Antibody Fv substitutions against ISG20L2

The target was the exonuclease domain of human ISG20L2 (interferon-stimulated 20 kDa exonuclease-like 2). The site centred on a loop bearing aromatic and basic side chains, with neighbouring helices at its edge.

Target sequence: PRKMVAIDCEMVGTGPKGHVSSLARCSIVNYNGDVLYDEYILPPCHIVDYRTRWSGIRKQHMVNATPFKIARGQILKILTGKIVVGHAIHNDFKALQYFHPKSLTRDTSHIPPLNRKADCPENATMSLKHLTKKLLNRDIQVGKSGHSSVEDAQATMELYKLVEVEWEEHLARNPP

Starting Fv: VH: QVQLVQSGAEVKKPGASVKVSCKASGYTFTDYYMHWVRQAPGQGLEWVGWIDPNSGGTFYAQKFEGRVTMTRDTSISTAYMELSRLRSDDTAVYYCARGDYTYGYEFDLWGRGTLVTVSS VL: QAVLTQPPSVSGAPGQRVTISCTGSSSNIGAGYDVHWYQQLPGTAPKLLIYDNSNRPSGVPDRFSGSKSGTSASLAITGLQAEDEADYYCQSYDYSLEAWVFGGGTQLTVL

All structures and binding effects described here were computed, and none was measured. Antibody residues carry H: or L: for the heavy or light chain, and target residues have no prefix. Numbering is sequential along each chain.

The first mutant combined H:Y101Q, H:T102F, H:Y103M and L:A31L. In CDR-H3, H:Tyr101 had rested on Lys94, H:Thr102 had no steady partner, and H:Tyr103 had lain against Phe93, Phe99, Lys102 and Thr105. L:Ala31 had grazed Arg2, Pro101 and Leu104. The substitutions greatly loosened the predicted grip, and the starting Fv remained the current lead. The mutant could not be placed reliably on the target. Losing the tyrosine rings was a plausible cause, though no substitution was tested alone.

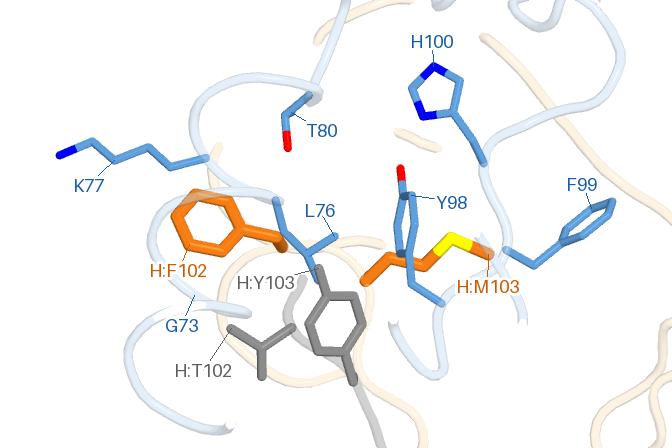
H:Y103M and H:T102F, with the old binder overlaid on the new pose near Leu76, Tyr98 and Phe99; old side chains are gray, new ones orange and target residues blue. Only one of the repeated predictions is pictured each time, with dashes for its possible hydrogen bonds; some don't hold up in repeat predictions, and the text doesn't count them.

The next mutant carried H:F59Y, H:Y103L and H:Y105A. H:Phe59 had brushed Arg72, while both tyrosines had touched Phe99. This variant was predicted to bind far more weakly than the current lead and was dropped. Its binding position was also uncertain, again suggesting that the CDR-H3 aromatics helped seat the antibody.

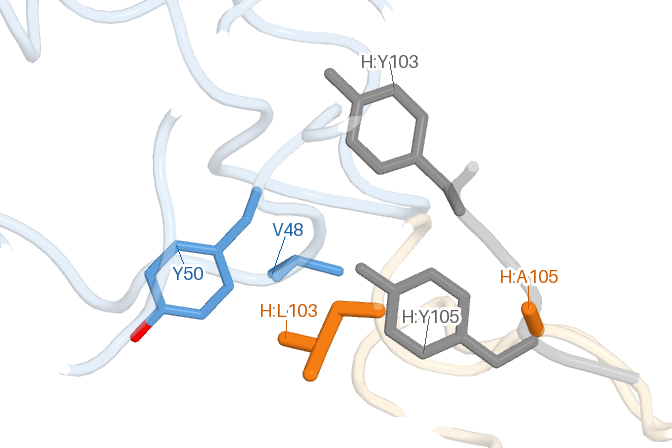
H:Y103L and H:Y105A, with the old binder overlaid on the new pose near Val48 and Tyr50.

H:N54D, H:F59L, H:T102S, L:H36Y and L:Y95F came together. Of the old residues, only L:Tyr95, against Thr80, and H:Phe59, lightly against Arg72, had kept contact with the target. With these in place, the current lead was outperformed in predicted binding, and the mutant replaced it. H:Asp54 formed a salt bridge with Lys94, H:Ser102 met His90, and L:Phe95 stayed on Thr80. H:Leu59 still only brushed Arg72, and L:Tyr36 found no partner. H:Tyr103 left Phe93 and hydrogen-bonded to Asp107. Pairing a carboxylate with the lysine may have helped, but its share could not be separated.

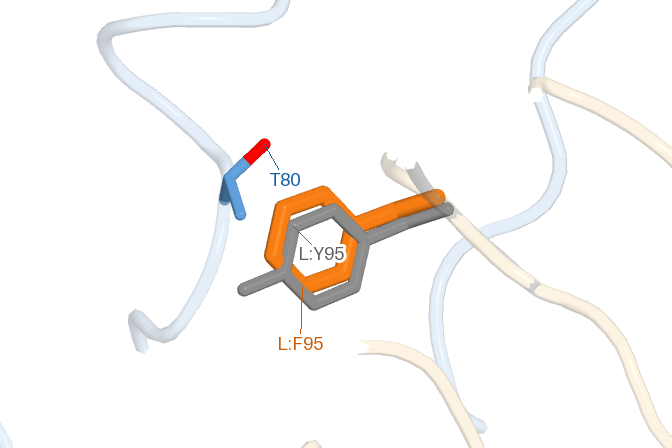
L:Y95F beside Thr80.

H:D31N removed a charge from a CDR-H1 position with no lasting target contact. The modelled grip stayed about as it was, and the current lead was kept. The asparagine found no partner either, which probably explained the indifference.

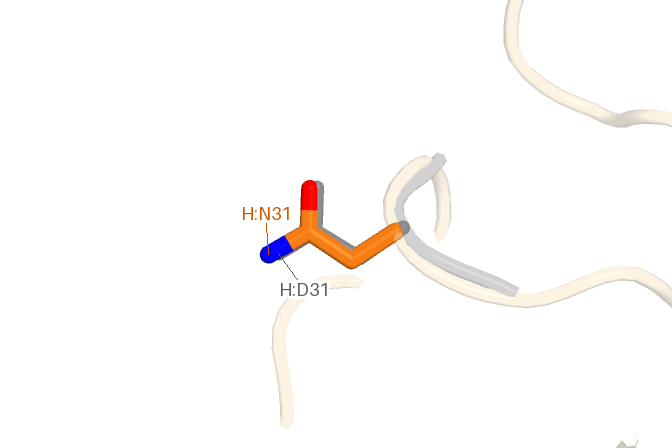
H:D31N, with no target residue near enough to draw.

Another mutant joined H:W50F, H:L59F and H:G99H. H:Trp50 had pressed against Gln97 and Phe99, H:Leu59 had skimmed Arg72, and H:Gly99 had made no steady contact. Binding was expected to be far weaker than the current lead's, so none was retained. The antibody shifted, H:Phe50 lost the tryptophan's contacts, and the bond from H:Tyr103 to Asp107 disappeared. H:Phe59 only grazed Arg72 and Gln97, and H:His99 engaged nothing on the target. The smaller ring at H:50 may have fallen short, or a side chain at H:99 may have distorted CDR-H3.

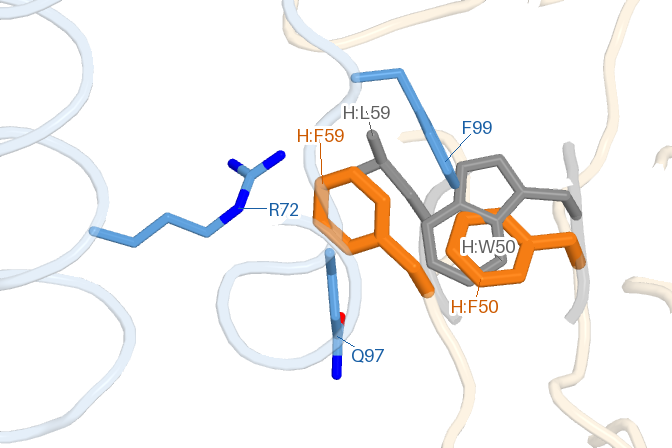
H:W50F and H:L59F with Arg72, Gln97 and Phe99.

H:S102A and L:F95I changed residues that had touched His90 and Thr80, respectively. With both made, the mutant surpassed the current lead in computed binding and took its place. H:Ala102 kept the His90 contact without a hydroxyl, and L:Ile95 reached Tyr98 as well as Thr80. The branched aliphatic side chain may have fitted that patch better than a flat ring, although the alanine could also have contributed.

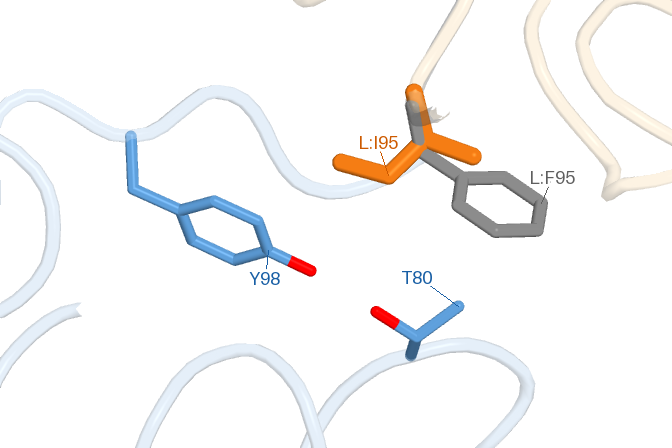
L:F95I with Thr80 and Tyr98.

H:D31N was then tried on this new background, where H:Asp31 still lacked a target partner. The predicted hold was essentially unchanged, and the aspartate stayed. As before, the asparagine made no stable contact.

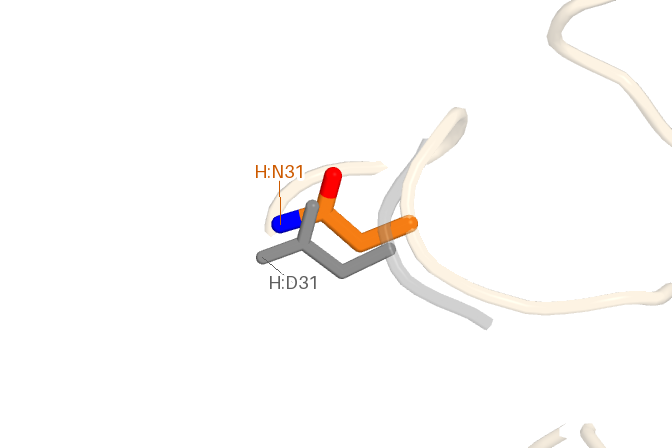
H:D31N, with no target residue within drawing range.

H:L59F and H:A102S restored earlier residues where leucine had brushed Arg72 and alanine had touched His90. The variant was predicted to bind on par with the current lead and was set aside. H:Phe59 skimmed Arg72 and Gln97, and H:Ser102 stayed on His90. H:Tyr33 met Lys94, while H:Tyr101 and H:Tyr103 gained hydrogen bonds to Lys94 and His90, respectively. L:Ile95 lost Thr80, however, so gains and losses may have cancelled.

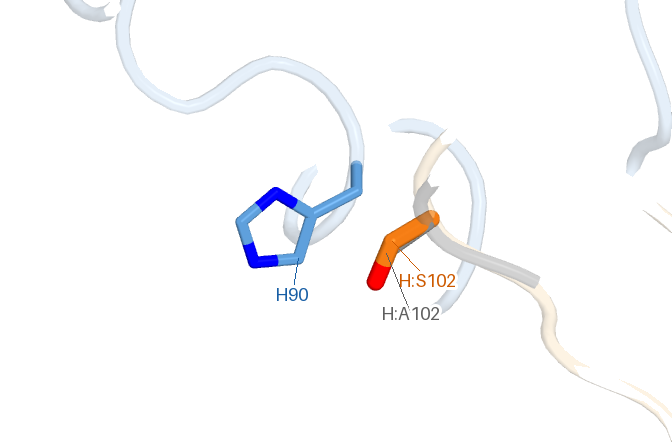
H:A102S beside His90.

L:I95N put a polar amide in place of the isoleucine lying against Thr80 and Tyr98. With this substitution, the current lead remained the better predicted binder. The asparagine lost Tyr98 and scarcely reached Thr80. New hydrogen bonds from H:Tyr103 to His90 and from L:Asn53 to the Pro176 backbone did not compensate. Since the two side chains are similar in size, this single change suggested that nonpolar contact mattered at L:95.

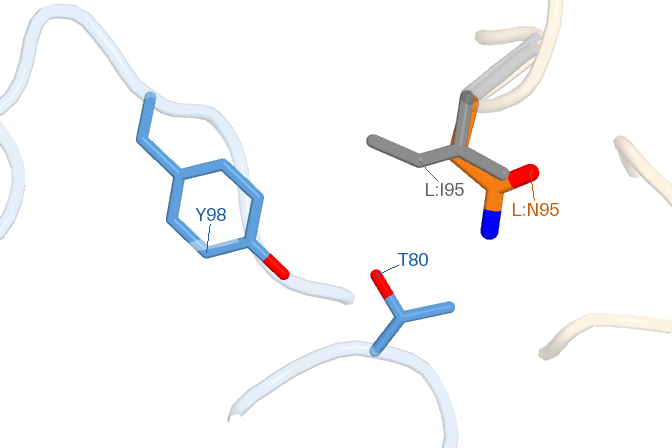
L:I95N with Thr80 and Tyr98.

H:L59F was next paired with L:G32A. The leucine had been in light contact with Arg72, and the glycine with Pro101 and Ser103. The pair tightened the modelled grip, and this mutant became the current lead. L:Ala32 nestled against Pro101 and Leu104, while H:Phe59 only grazed Arg72 and Gln97. The added methyl group plausibly filled a small nonpolar gap, though it was never tested without H:L59F.

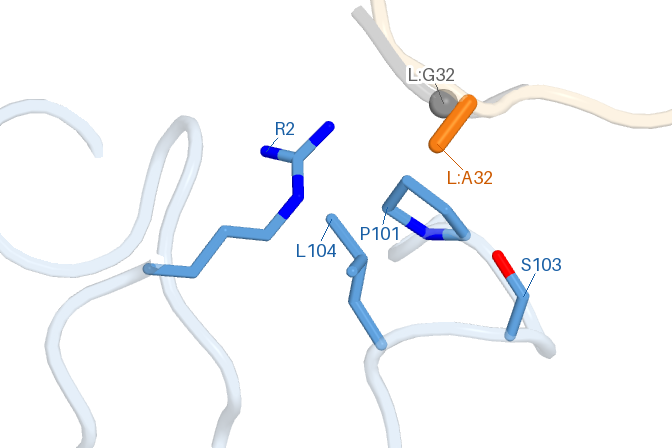
L:G32A with Arg2, Pro101, Ser103 and Leu104.

H:A102S, L:S54N and L:N55K followed. The alanine had touched His90, and neither CDR-L2 residue had held a target contact. Expected binding was level with the current lead, which was retained. H:Ser102 kept His90, L:Asn54 stayed unengaged, and H:Tyr33 gained contact with Lys94. L:Lys55 sat near Lys102, where repulsion between like charges may have offset any gain.

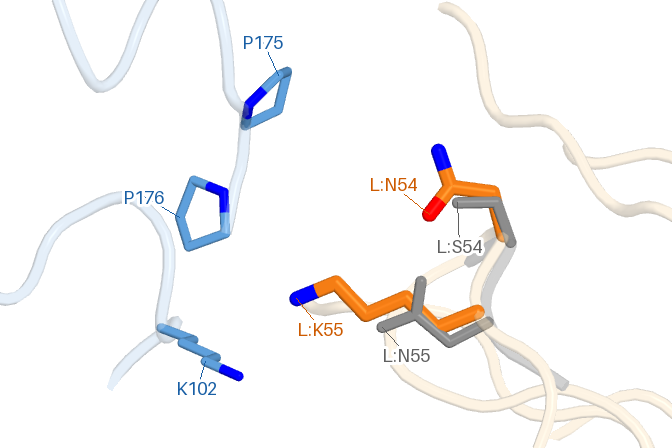
L:N55K and L:S54N with Lys102, Pro175 and Pro176.

H:A102S and L:N55K were also tried without L:S54N, again replacing the alanine on His90 and an unengaged asparagine. With these two, the current lead was matched in predicted binding and stayed in place. The serine touched His90, H:Tyr101 hydrogen-bonded to Lys94, and L:Lys55 again approached Lys102. The similar outcome implied that L:S54N had mattered little.

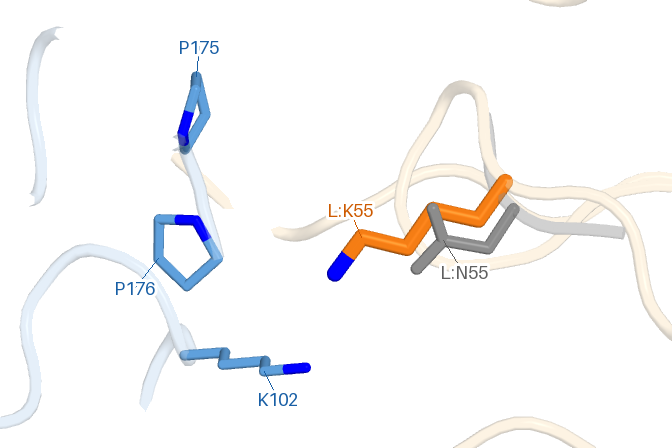
L:N55K with Lys102, Pro175 and Pro176.

L:D34E lengthened an acidic side chain that had only just reached Lys102. The computed grip remained much the same, and the mutant was not adopted. The glutamate lay against Pro101 and Lys102 and hydrogen-bonded to the backbone of Lys102 and Ser103. H:Tyr103 also engaged Asp107, and H:Tyr105 met Lys102. These added contacts did not explain the lack of improvement.

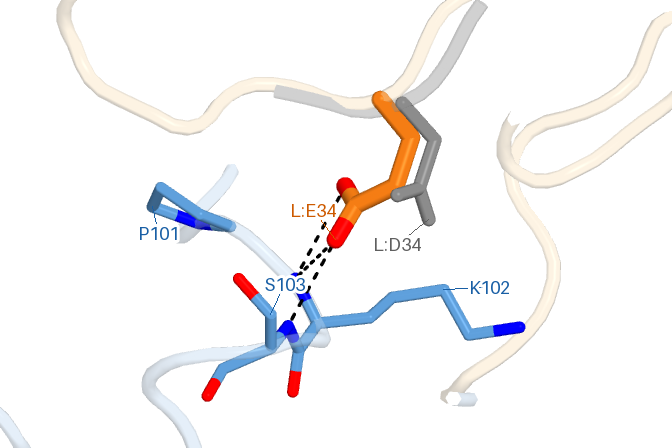
L:D34E with Pro101, Lys102 and Ser103.

L:D34E was then combined with L:N55K, replacing the aspartate that brushed Lys102 and the asparagine with no partner. This variant was predicted to bind slightly more strongly than the current lead and succeeded it. L:Glu34 repeated its loop contacts, L:Lys55 now rested on Pro176, and H:Tyr103 gained contact with His110. The glutamate may have made a lysine easier to accommodate near Lys102, but the small margin left that reading tentative.

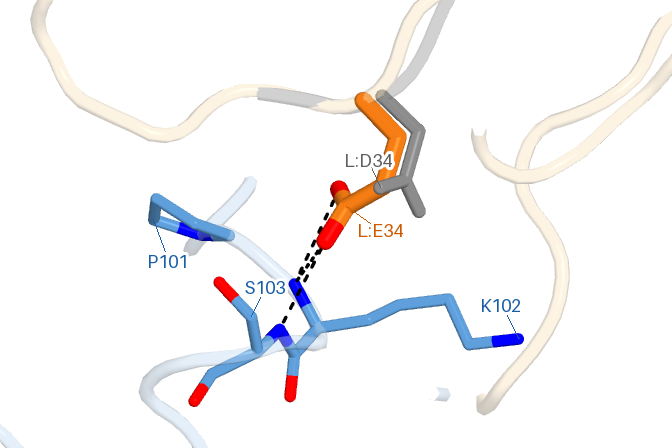
L:D34E in the double mutant, with Pro101, Lys102 and Ser103.

That mutant was the best design overall, with a confidently modelled interface and far better predicted binding than the starting Fv. Its net substitutions were H:N54D, H:T102A, L:G32A, L:D34E, L:H36Y, L:N55K and L:Y95I.

Final Fv: VH: QVQLVQSGAEVKKPGASVKVSCKASGYTFTDYYMHWVRQAPGQGLEWVGWIDPDSGGTFYAQKFEGRVTMTRDTSISTAYMELSRLRSDDTAVYYCARGDYAYGYEFDLWGRGTLVTVSS VL: QAVLTQPPSVSGAPGQRVTISCTGSSSNIGAAYEVYWYQQLPGTAPKLLIYDNSKRPSGVPDRFSGSKSGTSASLAITGLQAEDEADYYCQSYDISLEAWVFGGGTQLTVL

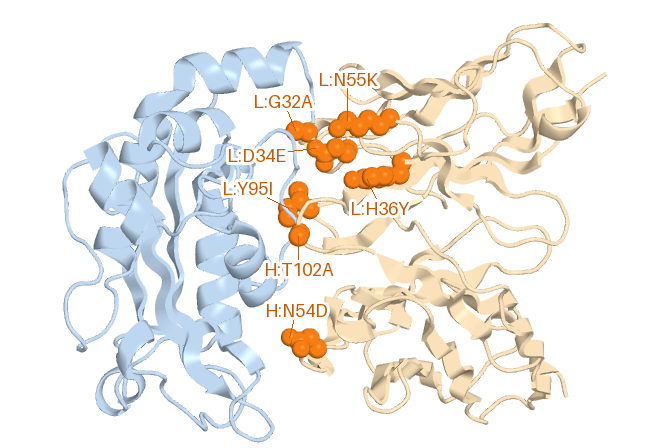
The whole final complex, with the target pale blue, the binder pale orange and side chains that differ from the start as orange spheres.

The predictions favored an aromatic cradle for Phe99, built from H:Tyr33, H:Trp50, H:Tyr105, L:Tyr33, L:Tyr93 and L:Trp100, with H:Tyr101 on Lys94 and H:Tyr103 against His90 and His110. Around it, they favored acids facing the target's basic residues: H:Asp52 and H:Asp54 at Lys94, L:Asp52 at Lys102 and L:Glu98 at Arg72. The preferred designs also had a small residue at H:102, alanine at L:32 and a nonpolar side chain at L:95, with a slight further benefit from L:Glu34 and L:Lys55 together. The predictions argued against asparagine at L:95, and most strongly against combinations that removed CDR-H3 tyrosines or shrank H:Trp50 while enlarging H:Gly99.